# Exploring a nanobody interface with a DUF5655 protein

Our target is a DUF5655 domain-containing protein from Sphaerochaeta, and the sequence may represent just one domain. The site combines a helical surface, a short loop and the strand that follows it, with a few residues near the N-terminus alongside.

Here is the target: MEADDFFSGYPQAKNLFEEIMYKISYLGAIRLEISKSQISLIGQSTFAYFWIPSRYLKGKSVAPLVLSIPLSYHDETVPWKEVTKIQEHWFMHHLEIWEKTSFTNSVLSVLATAFTGGKPIEK

And here is our starting binder, a 115-residue nanobody: QVQLQESGGGLVQAGGSLRLSCAVSGIDSIILSMYWYRQAPGKQRELVAIISGGGKTNYADSAKGRFTISRDNTKNTVYLQMDNLKPEDTAVYYCNAETLRGSYWGQGTQVTVSS

In silico complex, binder last:
Amino acid sequence: MEADDFFSGYPQAKNLFEEIMYKISYLGAIRLEISKSQISLIGQSTFAYFWIPSRYLKGKSVAPLVLSIPLSYHDETVPWKEVTKIQEHWFMHHLEIWEKTSFTNSVLSVLATAFTGGKPIEK
Amino acid sequence: QVQLQESGGGLVQAGGSLRLSCAVSGIDSIILSMYWYRQAPGKQRELVAIISGGGKTNYADSAKGRFTISRDNTKNTVYLQMDNLKPEDTAVYYCNAETLRGSYWGQGTQVTVSS
Repeated sequence: MEADDFFSGYPQAKNLFEEIMYKISYLGAIRLEISKSQISLIGQSTFAYFWIPSRYLKGKSVAPLVLSIPLSYHDETVPWKEVTKIQEHWFMHHLEIWEKTSFTNSVLSVLATAFTGGKPIEK
Repeated sequence: QVQLQESGGGLVQAGGSLRLSCAVSGIDSIILSMYWYRQAPGKQRELVAIISGGGKTNYADSAKGRFTISRDNTKNTVYLQMDNLKPEDTAVYYCNAETLRGSYWGQGTQVTVSS
């Protein structure tokens, strides 16, 4: 499935997705895996997911896009909508993306950490 | 439609050089990453080199110090400069592009290094 098919009928979600992808292209090589339900970002391993909540929720105002980031710790630097323990020492962090300003420096820093498998980026 | 076309392959003596090109056409979104792979007869396809959208490069151990991946964004073309070629570099070389629309492969170009 191509990204255009995934975002069909959701142009705001597409614009937000493209913005974050430009912002993180500096991290290194990224592959996409696109399913009916989500887009997976793959570096050495999968480090983030995007999905469209309005596909599943009717009659409510919901964010155009959700970013989900698995980390080996519970991050407290970003105001996550929800953090869910998946397994021992593995936490899924969900951020509602309402607008381009949701892509704060803290969010970008967490994405960089997830991209490296939870290790800090050296300068 | 997105298409990748490799060129620059051929026959070369050991110690020689070749420059492969991969031209991408039909693209209307950013290219997230570009890859060179190779496949020798009877062997699995193996990664040779990577260049990210931001220009970061990575190489397989067999390519380090001899091969250089580069990109010309104005032409949507990726290159593989192969120096000090060895008979074990003989393979079909494939380019691969990861884009916001999907992953695309070229048909490959043959590189043959004679001793």

Numbering runs sequentially along each chain, with no antibody scheme. Every structure and binding outcome we discuss is computed, not measured. At each step, a script alters the working design, meaning the best so far, and we compare the two.

## 1. L32V and R101N

We begin in two binder loops. Leu32 in CDR1 rests against the target's Met21 and Leu32, while Arg101 in CDR3 forms salt bridges with the target's Glu2 and Asp4.

With L32V and R101N, the binder is predicted to bind much less tightly. No reliable pose emerges. Valine has less reach and asparagine has no charge, so either could be responsible.

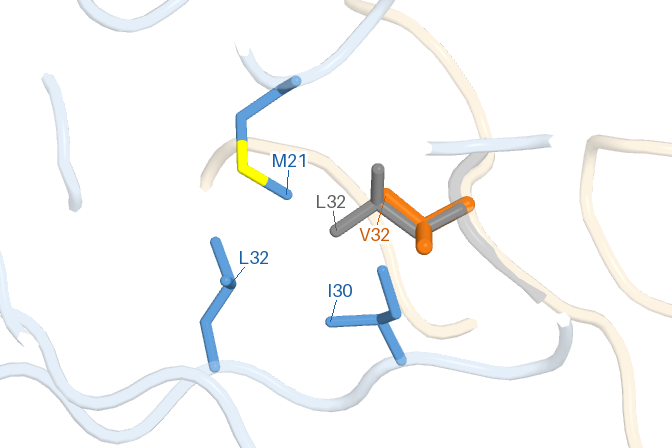
L32V is overlaid on the earlier pose near target Met21, Ile30 and Leu32, with the old side chain gray, the new one orange and target residues blue. Dashes in these pictures mark polar contacts in a single prediction; the text follows the consensus of the predictions, so the two can differ.

## 2. K56M

Lys56, in the binder's CDR2, hydrogen-bonds to the backbone of target Tyr26 and Leu27 and also leans on Leu27.

The K56M variant's predicted affinity decreases, and its placement is uncertain. Methionine is similarly long but has no amino group, which suggests that lysine's hydrogen bonds matter here.

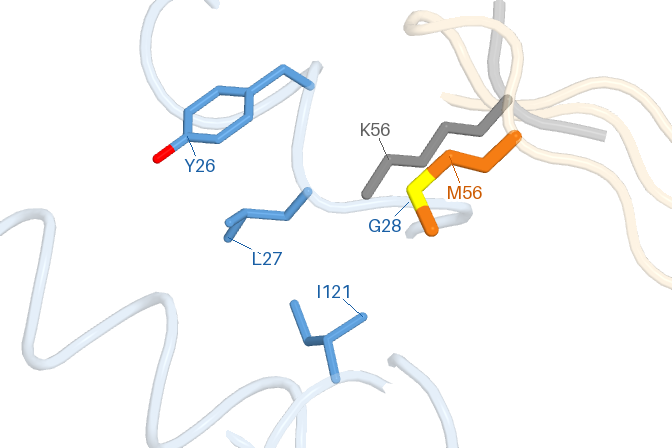
K56M is shown with target Tyr26, Leu27 and Gly28.

## 3. S33W and Y35F

Back in CDR1, Ser33 touches target Ala29 and hydrogen-bonds to the backbone of target Ile30. The binder's Tyr35 lies against target Arg31.

Placed in the working design, S33W and Y35F shift predicted binding very unfavorably, leaving no dependable pose. Tryptophan may be too bulky so near the target's backbone, but we cannot separate that from the loss of tyrosine's hydroxyl.

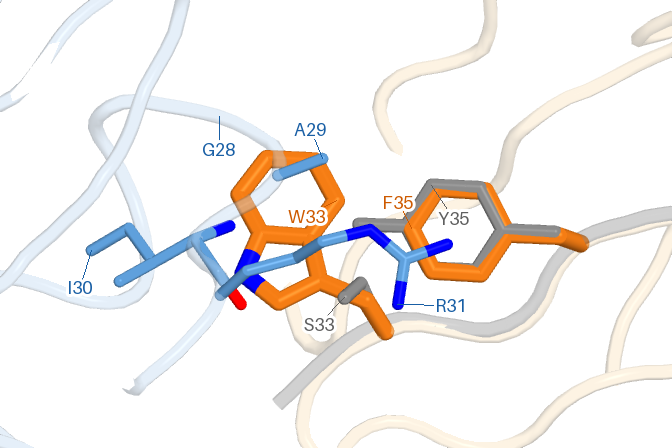
S33W and Y35F are overlaid on the earlier pose beside target Ala29, Ile30 and Arg31.

## 4. I30W and E98Y

The binder's Ile30, in CDR1, contacts target Tyr22. Glu98, in CDR3, lies along target Arg31, forms a salt bridge with it and hydrogen-bonds to the backbone of target Leu32.

Against the working design, the I30W and E98Y variant loses heavily on predicted affinity. We get no trustworthy arrangement. Tyrosine cannot supply glutamate's negative charge, though the large tryptophan may also interfere.

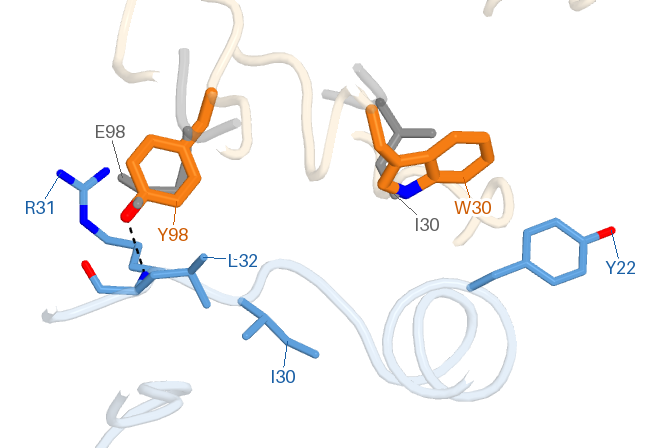
I30W and E98Y appear with target Tyr22, Arg31 and Leu32.

## 5. R101D

Now we reverse the charge of the binder's Arg101, the partner of target Glu2 and Asp4.

Note that R101D is expected to weaken the complex greatly. The model cannot place this variant with confidence. The likely reason is electrostatic: two salt bridges give way to an acid facing other acids.

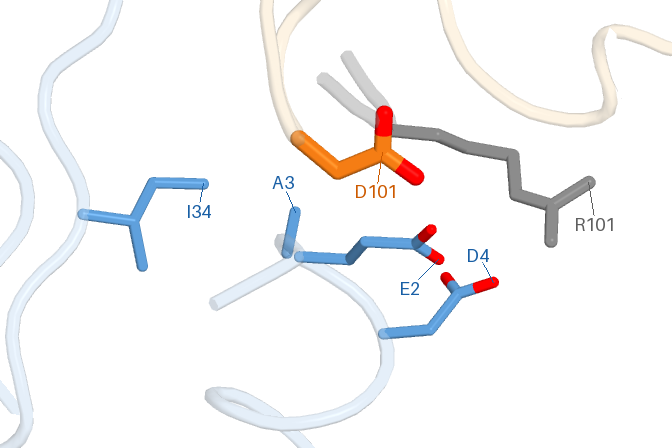
R101D is overlaid on the earlier pose near target Glu2, Ala3 and Asp4.

## 6. I30F

Here the binder's Ile30, which touches Tyr22 on the target helix, becomes phenylalanine.

In simulations of the complex, the I30F variant is predicted to bind more favorably than the working design. Phe30 keeps the Tyr22 contact and also reaches target Met21. A flat, nonpolar ring probably covers these methionine and aromatic side chains better than isoleucine does. We carry I30F forward.

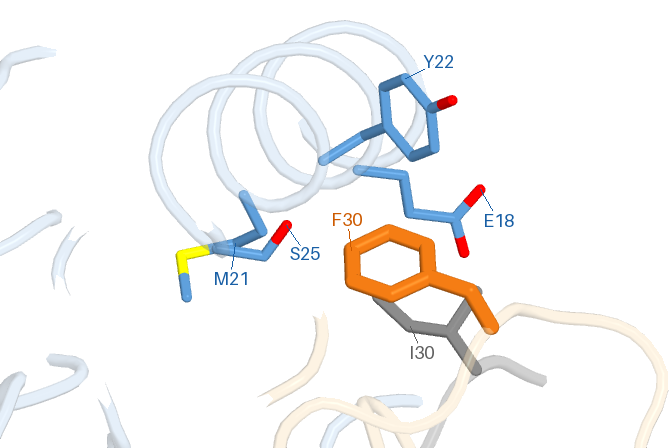
I30F is shown with target Glu18, Met21, Tyr22 and Ser25.

## 7. Y35N and S52H

The binder's Tyr35 sits against target Arg31, and Ser52 in CDR2 nestles beside Gly28 and Ala29 in the target's loop.

With Y35N and S52H, the modelled binder holds on far less tightly and has no convincing pose. Asparagine removes a broad surface from beside the arginine, while histidine may crowd the loop. Either could explain the drop.

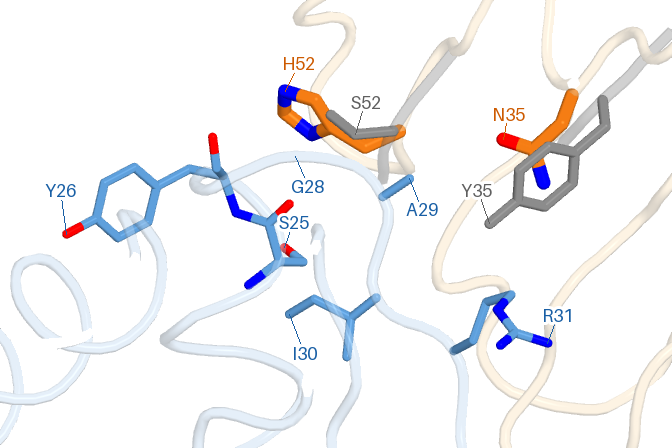
Y35N and S52H appear with target Gly28, Ala29 and Arg31.

## 8. L32M and E98Y

This step pairs the binder's Leu32, which contacts target Met21 and Leu32, with Glu98, which engages target Arg31 and the neighboring backbone.

The computed affinity of the L32M and E98Y variant falls sharply, and its position is unresolved. Both variants containing E98Y have now fared badly. That casts suspicion on losing the salt bridge, although each carries a second change.

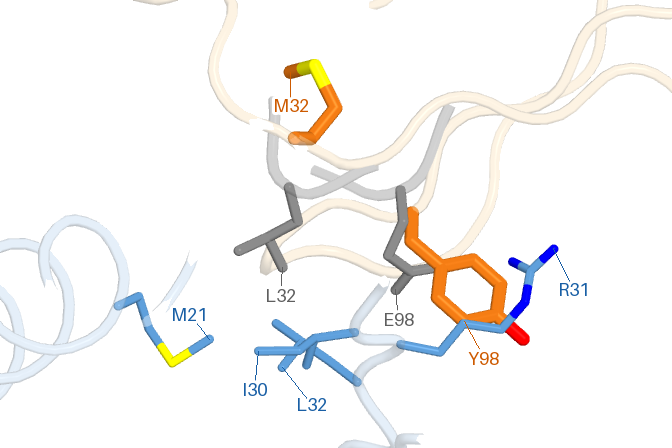
L32M and E98Y are overlaid on the earlier pose near target Met21, Arg31 and Leu32.

## 9. L32R and L100I

Two binder leucines change together. Leu32 meets target Met21 and Leu32, and Leu100 in CDR3 covers Phe17, Glu18 and Met21 on the target helix.

Introducing L32R and L100I moves predicted binding strongly in the unfavorable direction. No credible pose remains. Arginine brings charge into a greasy patch, and isoleucine branches closer to the backbone, so either might spoil the fit.

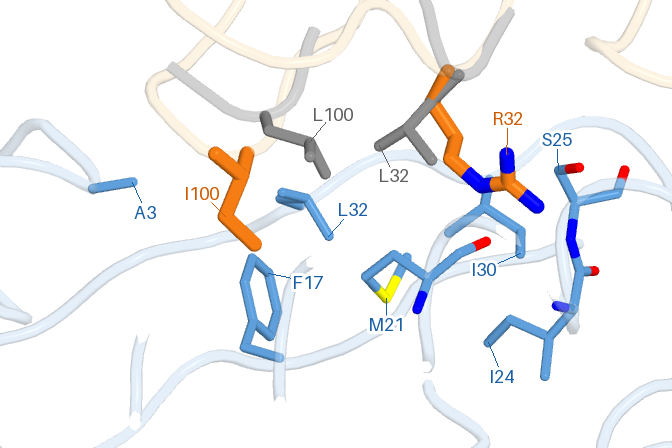
L32R and L100I are overlaid on the earlier pose near target Phe17, Met21 and Leu32.

## 10. S103Q

Ser103, in the binder's CDR3, only grazes target Arg31. Glutamine is longer and also polar.

Against the working design, S103Q loses by a wide margin on predicted affinity. Yet Gln103 gains a hydrogen bond to Arg31, and the binder's Glu98 now also presses against target Leu32. These contacts do not explain the result, so we should be wary of judging a design by added bonds alone.

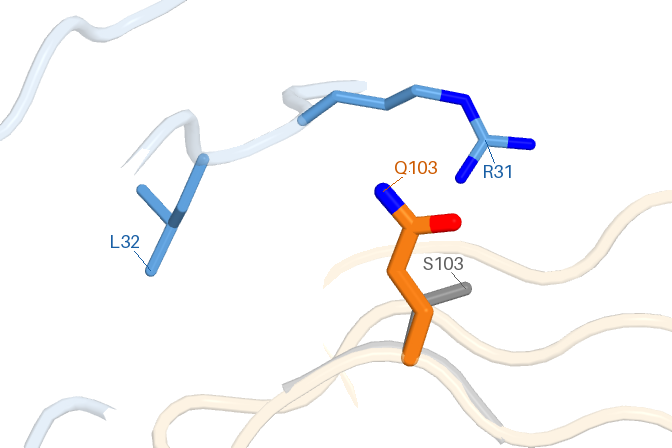
S103Q is shown with target Arg31 and Leu32.

## 11. G53L and N58E

Both changes fall in CDR2. Gly53 just brushes target Ser25, and Asn58 has no consistent contact with the target.

Together, G53L and N58E are expected to strengthen the complex. Leu53 lies across target Tyr22, Ser25 and Tyr26, while Glu58 makes no lasting contact. Leucine's added packing is the plausible explanation, but this step cannot divide the credit. Both changes join I30F in the working design.

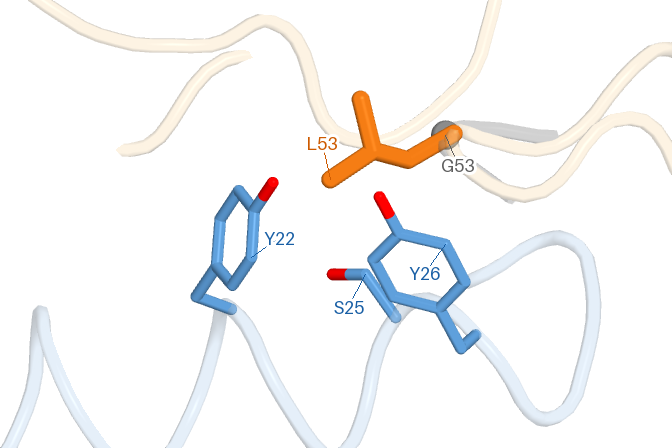
G53L is shown with target Tyr22, Ser25 and Tyr26.

## 12. K56S and R101D

In the working design, Lys56 touches target Leu27 and hydrogen-bonds to its backbone, while Arg101 pairs with target Asp4.

In simulations, the K56S and R101D variant is predicted to bind far less favorably, without a well-defined pose. R101D was already damaging alone in step 5 and may suffice here. Serine probably cannot match lysine's reach, but its share is unknown.

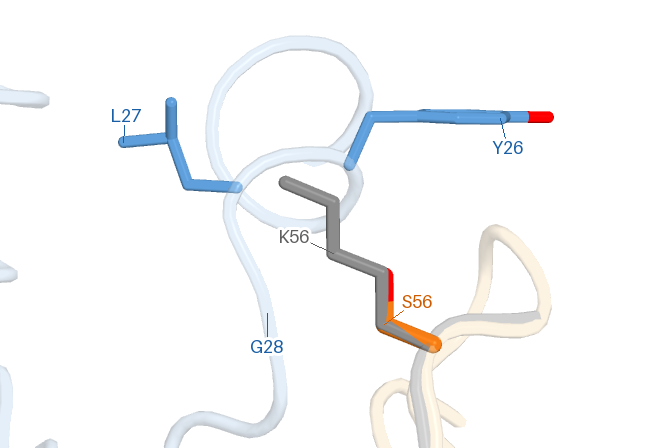
K56S is overlaid on the earlier pose beside target Tyr26, Leu27 and Gly28.

## 13. F30G

Next we remove the side chain of the binder's Phe30, which covers target Met21 and Tyr22.

With F30G, the binder is predicted to bind less tightly. Gly30 makes a backbone hydrogen bond to Tyr22, and the binder's Leu100 picks up contact with that tyrosine. However, the ring's packing disappears, and the binder's Leu32 loses touch with target Met21 and Leu32. Phenylalanine thus seems both to cover the helix and to help seat its neighbor.

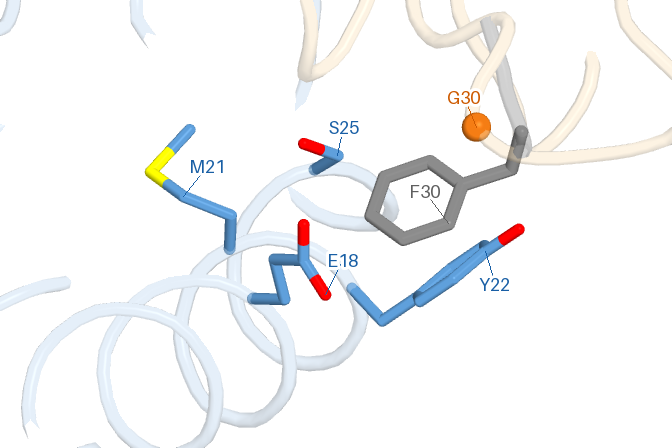
F30G is shown with target Glu18, Met21, Tyr22 and Ser25.

## 14. L53G

The binder's Leu53 spans target Tyr22, Ser25 and Tyr26. We return it to glycine while keeping Glu58.

The L53G variant's computed affinity goes down. Gly53 makes only glancing contact with Ser25, and the binder's Lys56 no longer leans on target Leu27. This isolates a contribution from the leucine, probably through packing against the two tyrosines. Whether Glu58 adds anything remains open.

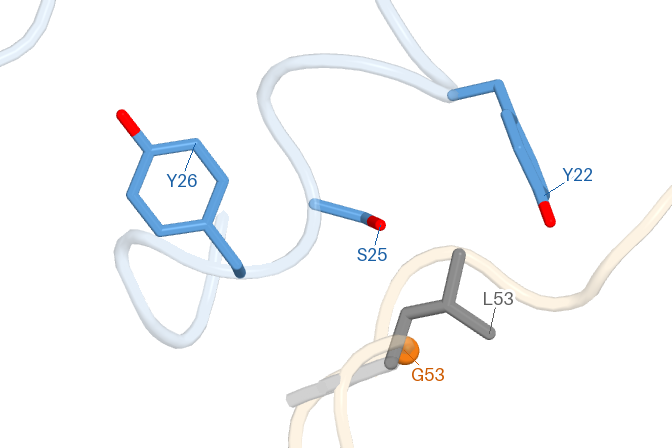
L53G appears with target Tyr22, Ser25 and Tyr26.

## 15. N96Q and S103Q

In CDR3, Asn96 hydrogen-bonds to target Arg31, which Ser103 scarcely reaches. Both become glutamine.

Placed in the working design, N96Q and S103Q shift modelled binding markedly for the worse. Gln96 keeps the hydrogen bond, Gln103 hardly meets Arg31, and the binder's Leu53 loses target Tyr26. These small differences explain little. Since S103Q alone fared badly earlier, we cannot assign blame to N96Q.

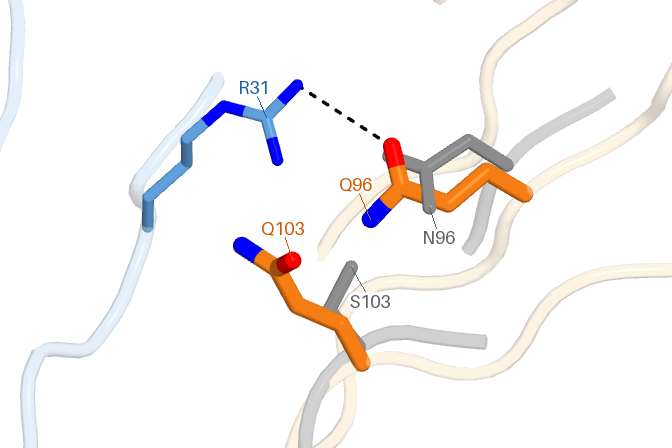
N96Q and S103Q are shown with target Arg31.

## 16. L32F and L53Y

Now two binder leucines become aromatic: Leu32, against target Met21 and Leu32, and Leu53, against target Tyr22, Ser25 and Tyr26.

Compared with the working design, the L32F and L53Y variant loses badly on predicted affinity. Phe32 keeps Met21 but trades target Leu32 for target Ile30. Tyr53 keeps Tyr22 and Ser25 but misses Tyr26. Rigid rings may fit these spots less well than leucine, though neither change is tested alone.

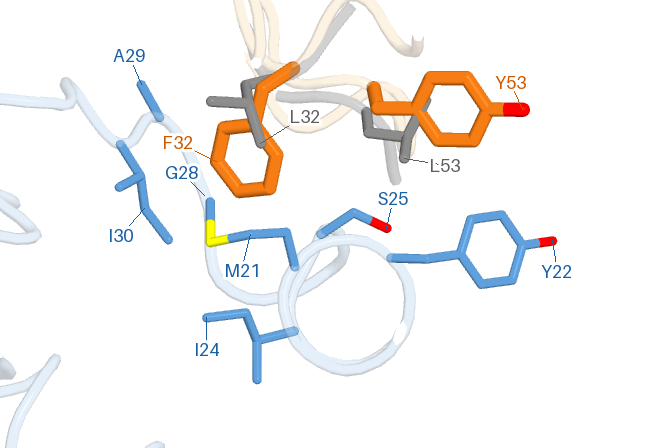
L32F and L53Y appear with target Met21, Tyr22, Ser25 and Ile30.

## 17. Y104I

Tyr104, at the end of the binder's CDR3, makes no sustained contact with the target.

Y104I is expected to weaken the complex substantially. Ile104 also stays clear of the target, but contacts move elsewhere. The binder's Leu100 loses target Glu18 and Met21, and Leu53 loses target Tyr26. Meanwhile, Phe30 gains target Glu18, and Ser52 hydrogen-bonds to the backbone of target Ser25. The effect looks indirect: tyrosine may support the shape of CDR3.

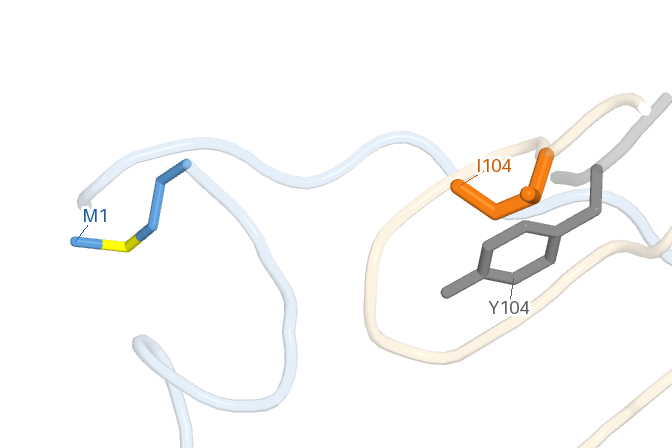
Y104I is shown with target Met1.

## 18. F30Y and R101I

The binder's Phe30 lies on target Met21 and Tyr22, and Arg101 forms a salt bridge with target Asp4.

In simulations, the F30Y and R101I variant is predicted to bind less favorably than the working design. Tyr30 retains the packing and adds hydrogen bonds to the backbone of target Glu18 and Tyr22. Ile101 only skims target Glu2, Ala3 and Asp4, and the binder's Leu53 loses target Tyr26. The missing salt bridge may outweigh the new bonds, but tyrosine's own effect is unresolved.

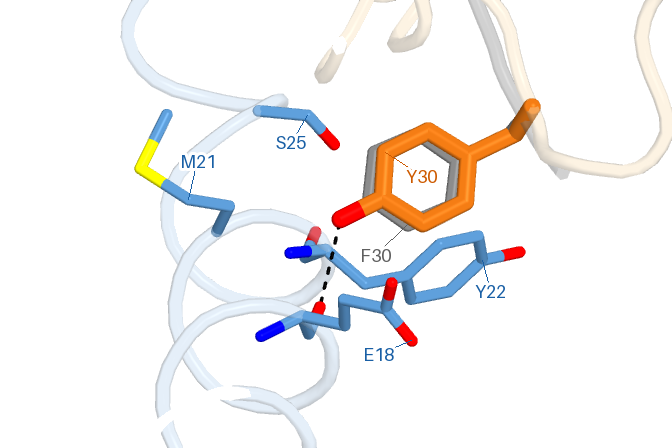
F30Y is shown with target Glu18, Met21, Tyr22 and Ser25.

## What this target wants

Our best design carries I30F, G53L and N58E. Its predicted binding is far better than the starting nanobody's, and the modelled interface is moderately confident.

Here is its sequence: QVQLQESGGGLVQAGGSLRLSCAVSGIDSFILSMYWYRQAPGKQRELVAIISLGGKTEYADSAKGRFTISRDNTKNTVYLQMDNLKPEDTAVYYCNAETLRGSYWGQGTQVTVSS

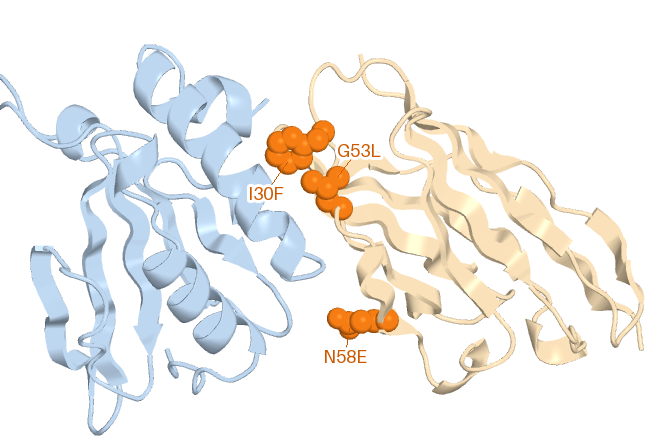
The whole final complex shows the target in pale blue, the binder in pale orange and the side chains that differ from the start as orange spheres.

The predictions favor nonpolar coverage of the target helix. The clearest evidence is for phenylalanine at binder position 30, over Met21 and Tyr22, and leucine at 53, over Tyr22, Ser25 and Tyr26. The binder's Leu32 and Leu100 complete the patch around Met21, although their replacements come only in pairs.

Around that patch, the models favor matched polar chemistry: the binder's Arg101 facing the target's acidic N-terminus, and Lys56 donating hydrogen bonds to the target's backbone. Target Arg31 is held by the binder's Glu98, Asn96, Tyr35 and framework Tyr37, while small serines at 33 and 52 sit close to the target's loop. These last preferences rest on modelled contacts and, at most, paired changes.

Finally, the predictions argue against an acid at binder position 101, methionine at 56, and glycine at 30 or 53. They also favor keeping Ser103 and Tyr104, where even positions with little direct contact prove sensitive to change.